# Case Study: A Nanobody Against a MobA-like Transferase Domain

The target is a MobA-like NTP transferase domain-containing protein from Bacillota.

Target sequence: MDIALIYMASGRGRRFGSNKLLYALNGRPLYQYGFIQLQEAARLLHRQEDMCCRLWVVSPYEEILDWCRKQGACVQKNSQAAEGMAASVRLGTACAGTAGAYAFFAADQPFIQGQTIVFFLRGFIRSGRSLGCMACGPRKGNPAIFLARYRPKLLALQGDTGGRQILRDHSEEVWYFSAAAEELQDIDTREDLKQALKML

Starting nanobody, numbered sequentially from its first residue: EVQLVESGGGLVQPGGSLRLSCTTSTSLESFSYMGWYRQAPGKQRELVASINPNDYTLYADSMKGRFTISRDNARNTVFLEMNNLTTEDTAVYYCNAFRFARRRRFGKYWGQGTQVTVSS

The structures and binding changes described here were all computed by a model; none was measured in an experiment.

1. The first variant carried tyrosine 56 to arginine, in the second binding loop (CDR2). It was probably much looser than the starting design, by the model's prediction, so the starting design remained the current lead. Tyr56 had packed against the target's Phe119, Gly123, Trp175 and Phe177, a largely aromatic surface formed by a helix and a strand. The model could not place Arg56 with any confidence. A likely reason is that a charged, flexible chain is a poor substitute for an aromatic ring among aromatic neighbors.

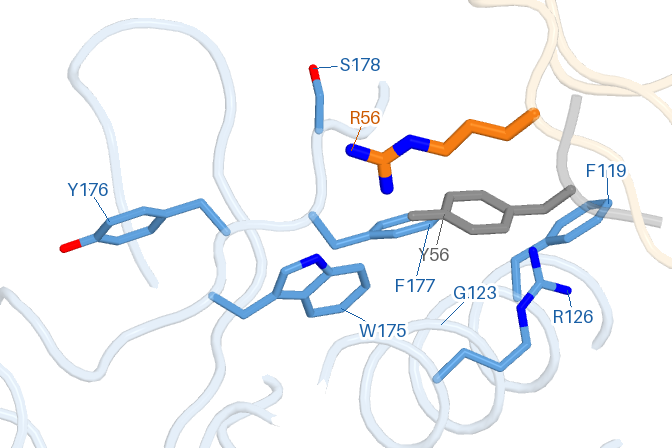
Tyrosine 56 to arginine, with the old side chain in gray, the new one in orange and target residues including Phe119, Trp175 and Phe177 in blue. Only one of the repeated predictions is pictured each time, with dashes for its possible hydrogen bonds; the text follows the consensus of the predictions, so the two can differ.

2. What phenylalanine 98 to aspartate produced, where the target was concerned, was much weaker predicted binding, and the starting design stayed in the lead. Residue 98 belongs to the third binding loop (CDR3), where the phenylalanine had lain against the target's Gln113, a loop residue. No reliable position emerged for Asp98. The aspartate is small and negatively charged, so it probably could not replace the broad nonpolar contact that the ring had made.

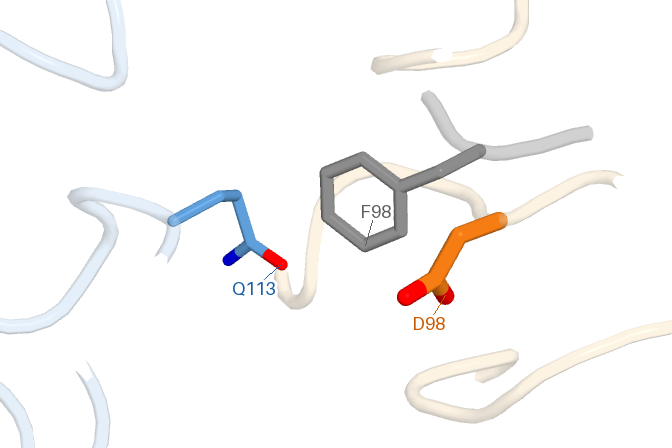
Phenylalanine 98 to aspartate, beside the target's Gln113.

3. Two changes were made together: tyrosine 33 to phenylalanine in CDR1 and arginine 104 to glycine in CDR3. Scoring the pair suggested better binding to the target, and this variant became the current lead. Phe33 kept all the packing of Tyr33, against the target's Gln113, Gln115 and Phe119. Arg104 had only grazed Met199 and Leu200, and Gly104 touched little more than Met199. Elsewhere, the binder's Phe100 gained packing on Met199. The tyrosine's hydroxyl had made no recorded hydrogen bond, so losing it may have cost little, but the two changes were never separated and neither can claim the gain.

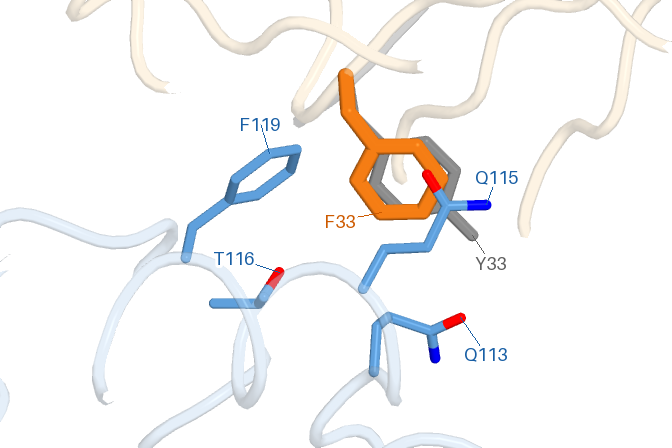
Tyrosine 33 to phenylalanine, with the target's Gln113, Gln115, Thr116 and Phe119.

4. The next variant combined leucine 58 to lysine in CDR2 with phenylalanine 98 to glutamate in CDR3. The predicted effect of the pair on binding was strongly negative, and the current lead was kept. Leu58 had packed on the target's Val118 and Phe119, and Phe98 on Gln113. Neither replacement could be placed dependably. Both put a charge where a nonpolar side chain had been, which may explain the loss, though the variant does not show how much each change contributed.

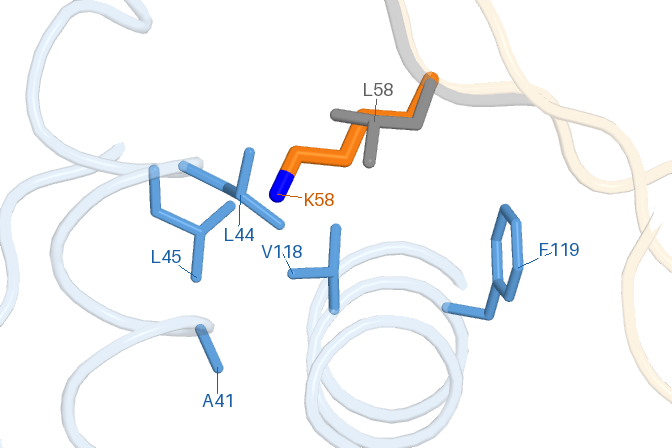
Leucine 58 to lysine, with the variant laid onto the earlier design's pose near the target's Leu44, Val118 and Phe119.

5. Under phenylalanine 98 to histidine, the interface with the target was predicted to become much weaker, and the lead did not change. His98 held no lasting contact with the target, whereas Phe98 had packed on Gln113. The neighborhood shifted too: the binder's Phe106 moved onto Gln113 and gave up Leu200, while Leu58 lost its packing on Phe119. Histidine is aromatic but smaller and more polar than phenylalanine, and that may be why it failed to hold the same place.

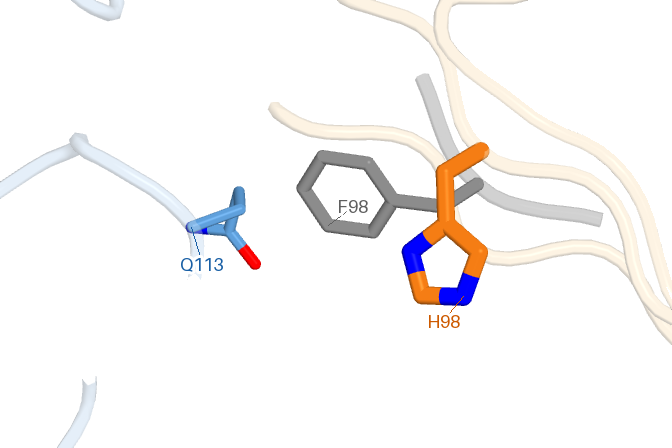
Phenylalanine 98 to histidine, beside the target's Gln113.

6. Phenylalanine 98 to tyrosine was probably much looser than the current lead, according to the model, and was not carried forward. Tyr98 kept the packing on the target's Gln113 and even added a hydrogen bond to it. The one recorded loss lay elsewhere, where the binder's Phe100 no longer packed on Ala180. These contacts do not account for so large a predicted drop. They do show that an added hydrogen bond is no guarantee of a better score.

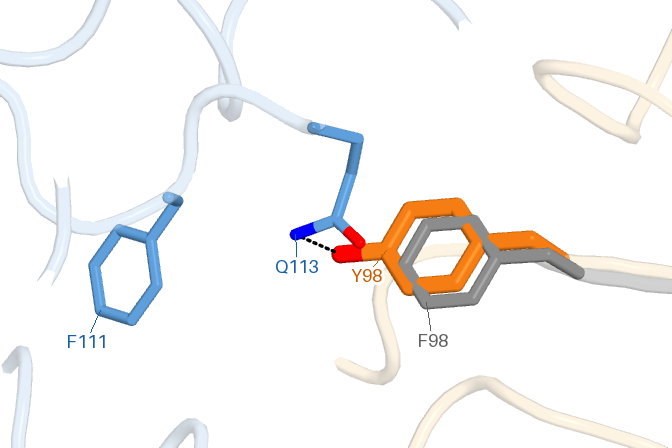
Phenylalanine 98 to tyrosine, near the target's Phe111 and Gln113.

7. What leucine 58 to arginine produced, where the target was concerned, was much weaker predicted binding, so the lead stood. In the lead, Leu58 rested on Val118 and Phe119, nonpolar residues of a target helix. The model gave no dependable placement for Arg58. Here the change stood alone, and the probable reason is plain: a long, positively charged chain does not suit a spot lined by nonpolar side chains.

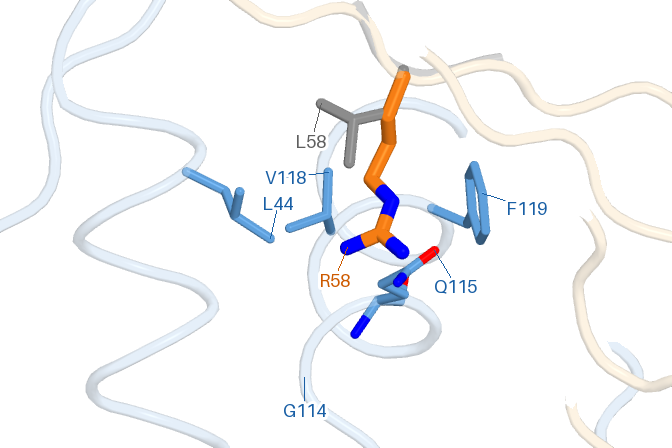
Leucine 58 to arginine, with the variant laid onto the earlier design's pose near the target's Leu44, Gln115, Val118 and Phe119.

8. Scoring phenylalanine 100 to asparagine suggested far poorer binding to the target, and the lead was retained. In CDR3, Phe100 had packed on the target's Phe111, Ala180, Glu182, Glu183 and Met199; Asn100 kept only Ala180. Some contacts appeared elsewhere: the binder's Leu47 on Leu44, the backbone of Thr57 hydrogen-bonded to Arg122, and Phe106 on Glu182. Others went, namely Leu58 on Phe119 and Phe106 on Leu200. The small, polar asparagine probably could not span the area that the ring had covered.

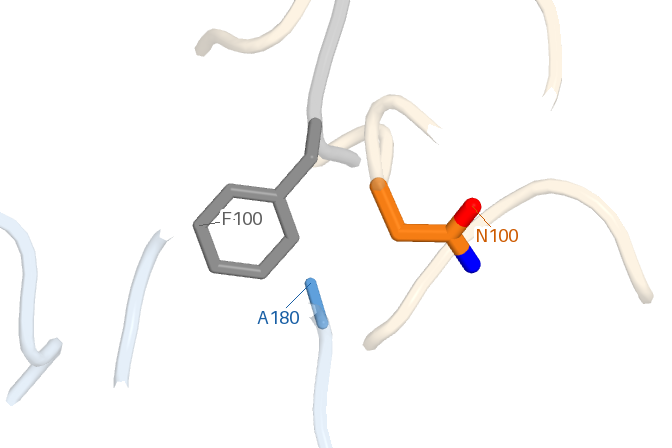
Phenylalanine 100 to asparagine, with the old binder laid onto the new pose beside the target's Ala180.

9. The predicted effect of asparagine 54 to glutamine on binding was positive, and the variant became the current lead. Residue 54 sits in CDR2 at the edge of the interface. Asn54 had only brushed the target's Ser178, and Gln54 lightly touched both Phe177 and Ser178. The two side chains have the same chemistry, but glutamine is longer, which may account for the slightly wider reach. Contacts this faint explain the improvement only in part.

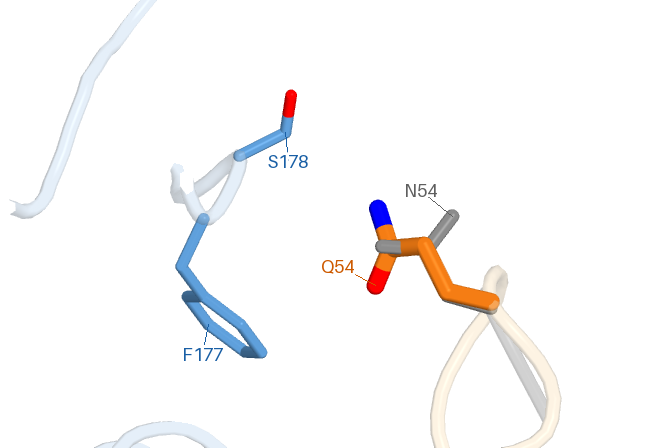
Asparagine 54 to glutamine, near the target's Phe177 and Ser178.

10. Under phenylalanine 100 to tyrosine, the interface with the target was predicted to become weaker, though not drastically, and the lead was unchanged. Tyr100 kept every packing contact of Phe100, with Phe111, Ala180, Glu182, Glu183 and Met199, and its side chain added a hydrogen bond to the backbone of Phe111. Meanwhile the binder's Phe106 lost its packing on Phe111. Perhaps the extra polar group cost more than its hydrogen bond returned, but the contacts alone do not settle the matter.

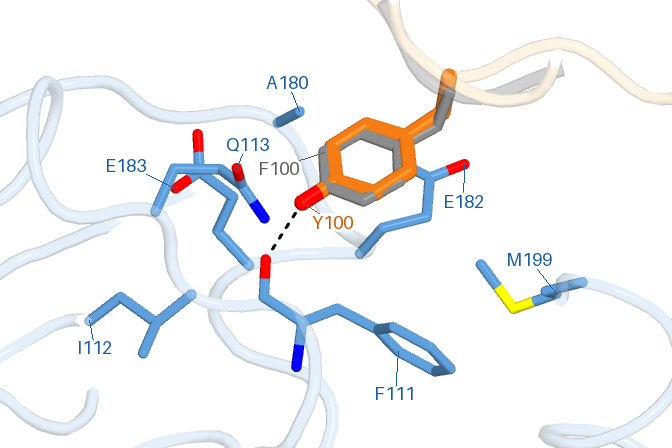
Phenylalanine 100 to tyrosine, among the target's Phe111, Ala180, Glu182, Glu183 and Met199.

11. Phenylalanine 100 to threonine was probably much looser than the current lead, in the model's estimate, and was set aside. Of the target residues that Phe100 had packed against, Thr100 kept only Glu182. The binder's Ser32 gained a hydrogen bond to Glu183, which evidently did not make up the difference in the prediction. Threonine is much smaller than phenylalanine, so lost contact area is the likely reason.

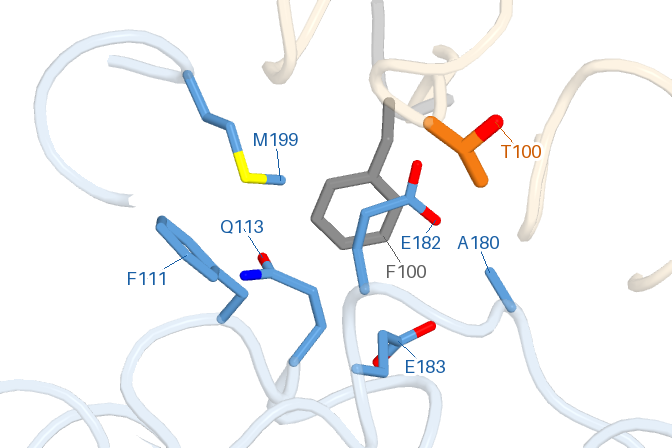
Phenylalanine 100 to threonine, among the target's Phe111, Ala180, Glu182, Glu183 and Met199.

12. What phenylalanine 100 to isoleucine produced, where the target was concerned, was much weaker predicted binding, and the lead held its place. Ile100 still packed on Glu182 and Glu183 but no longer on Phe111, Ala180 or Met199. Isoleucine is as nonpolar as this position could ask, so greasiness alone appears not to be enough. The larger, flat aromatic ring seems to matter as well.

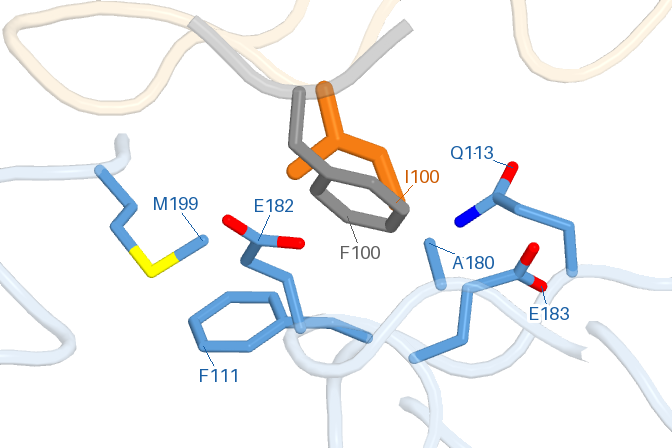
Phenylalanine 100 to isoleucine, among the target's Phe111, Ala180, Glu182, Glu183 and Met199.

13. Scoring phenylalanine 106 to glutamine suggested better binding to the target, and this variant became the current lead. Phe106, in CDR3, had packed on the target's Phe111 and Leu200 and shared a backbone-to-backbone hydrogen bond with Met199. Gln106 kept the hydrogen bond but not the packing, and the binder's Phe100 lost its contact with Met199. A gain despite fewer contacts is not explained by the contacts themselves. One possibility is that a polar side chain is more at ease here than a bulky nonpolar one.

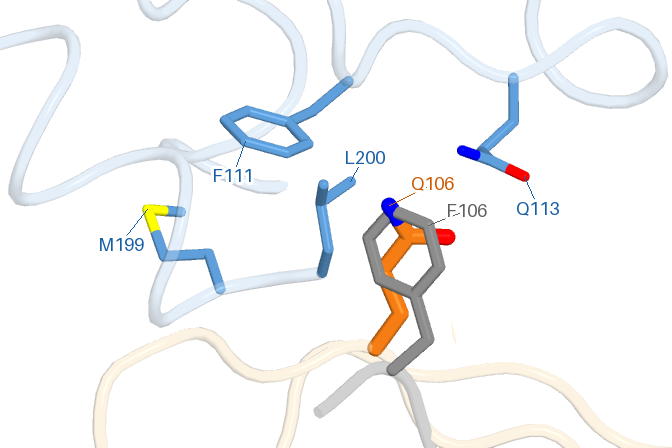
Phenylalanine 106 to glutamine, near the target's Phe111, Met199 and Leu200.

14. Phenylalanine 33 to methionine in CDR1 was combined with glycine 104 to lysine in CDR3. The predicted effect of the pair on binding was strongly negative, and the lead was kept. Met33 still packed on the target's Gln115 and Phe119 but lost Gln113. Lys104 made no lasting contact, where Gly104 had lightly touched Glu182 and Met199. The binder's Arg103 gained packing on Lys198, while Gln106 lost its backbone hydrogen bond with Met199. The lost contacts may explain the result, but the share owed to each change is unknown.

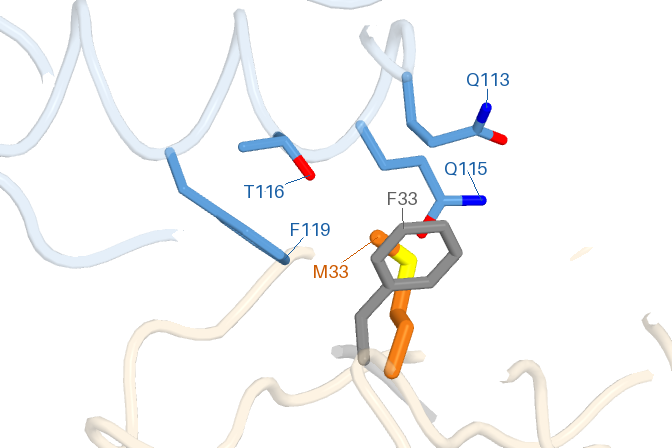
Phenylalanine 33 to methionine, with the target's Gln113, Gln115, Thr116 and Phe119.

15. Under glutamine 106 to tyrosine, the interface with the target was predicted to become weaker, and the lead remained as it was. Tyr106 packed on the target's Phe111 and Leu200, much as Phe106 once had, but the backbone hydrogen bond with Met199 was gone. Regained aromatic packing evidently did not offset the change in the model's estimate, and the lost hydrogen bond may be part of the reason.

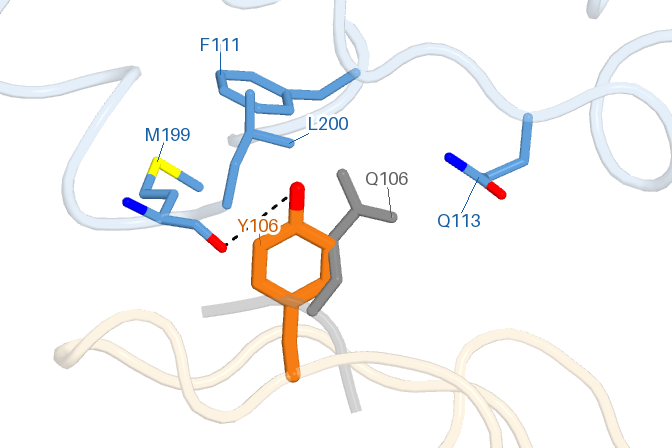
Glutamine 106 to tyrosine, near the target's Phe111, Met199 and Leu200.

16. Asparagine 52 to arginine in CDR2 was paired with phenylalanine 98 to asparagine in CDR3. The pair was probably much looser than the current lead, as the model predicted, and was not adopted. Asn52 had packed on the target's Phe119 and Phe98 on Gln113; neither new side chain could be placed with confidence. The bulk and charge of arginine, and the loss of the ring at 98, are both plausible causes, but they were not tested apart.

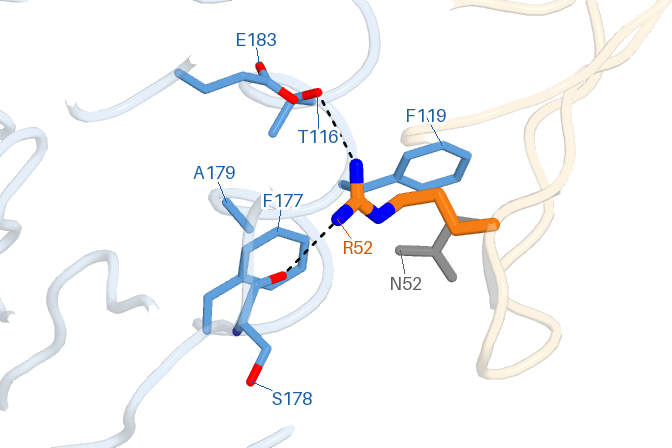
Asparagine 52 to arginine, near the target's Thr116, Phe119, Phe177 and Ser178.

The best design overall was therefore the variant with phenylalanine 106 to glutamine, which also carried the earlier changes: tyrosine 33 to phenylalanine, arginine 104 to glycine and asparagine 54 to glutamine. It was predicted to bind far better than the starting design.

Final nanobody: EVQLVESGGGLVQPGGSLRLSCTTSTSLESFSFMGWYRQAPGKQRELVASINPQDYTLYADSMKGRFTISRDNARNTVFLEMNNLTTEDTAVYYCNAFRFARRGRQGKYWGQGTQVTVSS

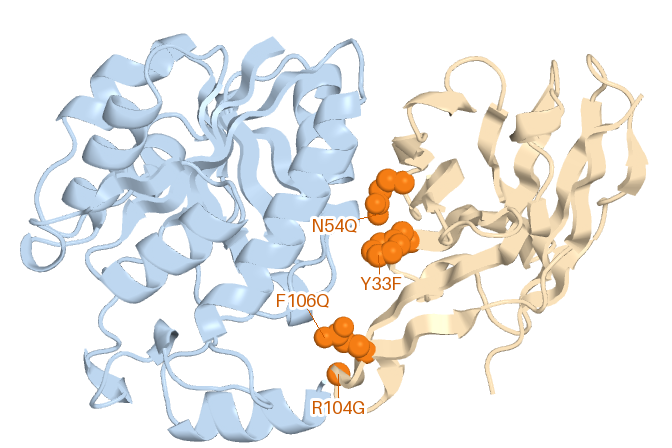
The whole final complex, with the target in pale blue, the binder in pale orange and the side chains that differ from the start as orange spheres.

## What this target wants from a binder

The predictions favor a nonpolar and aromatic core with a few polar contacts around it. Position 98 called for phenylalanine against Gln113: aspartate, histidine and even tyrosine were each predicted to be far worse, and glutamate and asparagine fared no better in paired variants. Position 100 also favored phenylalanine, which covers Phe111, Ala180 and the Glu182–Glu183 pair. Tyrosine was the least costly replacement there, while asparagine, threonine and isoleucine gave up too much contact.

In CDR2, the predictions favor an aromatic side chain at 56, facing Phe119, Trp175 and Phe177, and a nonpolar one at 58, facing Leu44, Val118 and Phe119. Positive charge is best avoided at both. Asn52, which packs on Phe119, is probably best left alone, though its only replacement was tested alongside another change. Glutamine at 54 was a modest refinement at the rim.

Phenylalanine at 33 and glycine at 104 did well together, but their separate merits remain open. At 106, the predictions favor glutamine over phenylalanine or tyrosine, so more packing is not always better. Tyr37 and Ser50, each hydrogen-bonded to Gln115, and Tyr59, whose backbone bonds to Gln48, complete the predicted interface; they were never varied, so their importance is presumed rather than tested.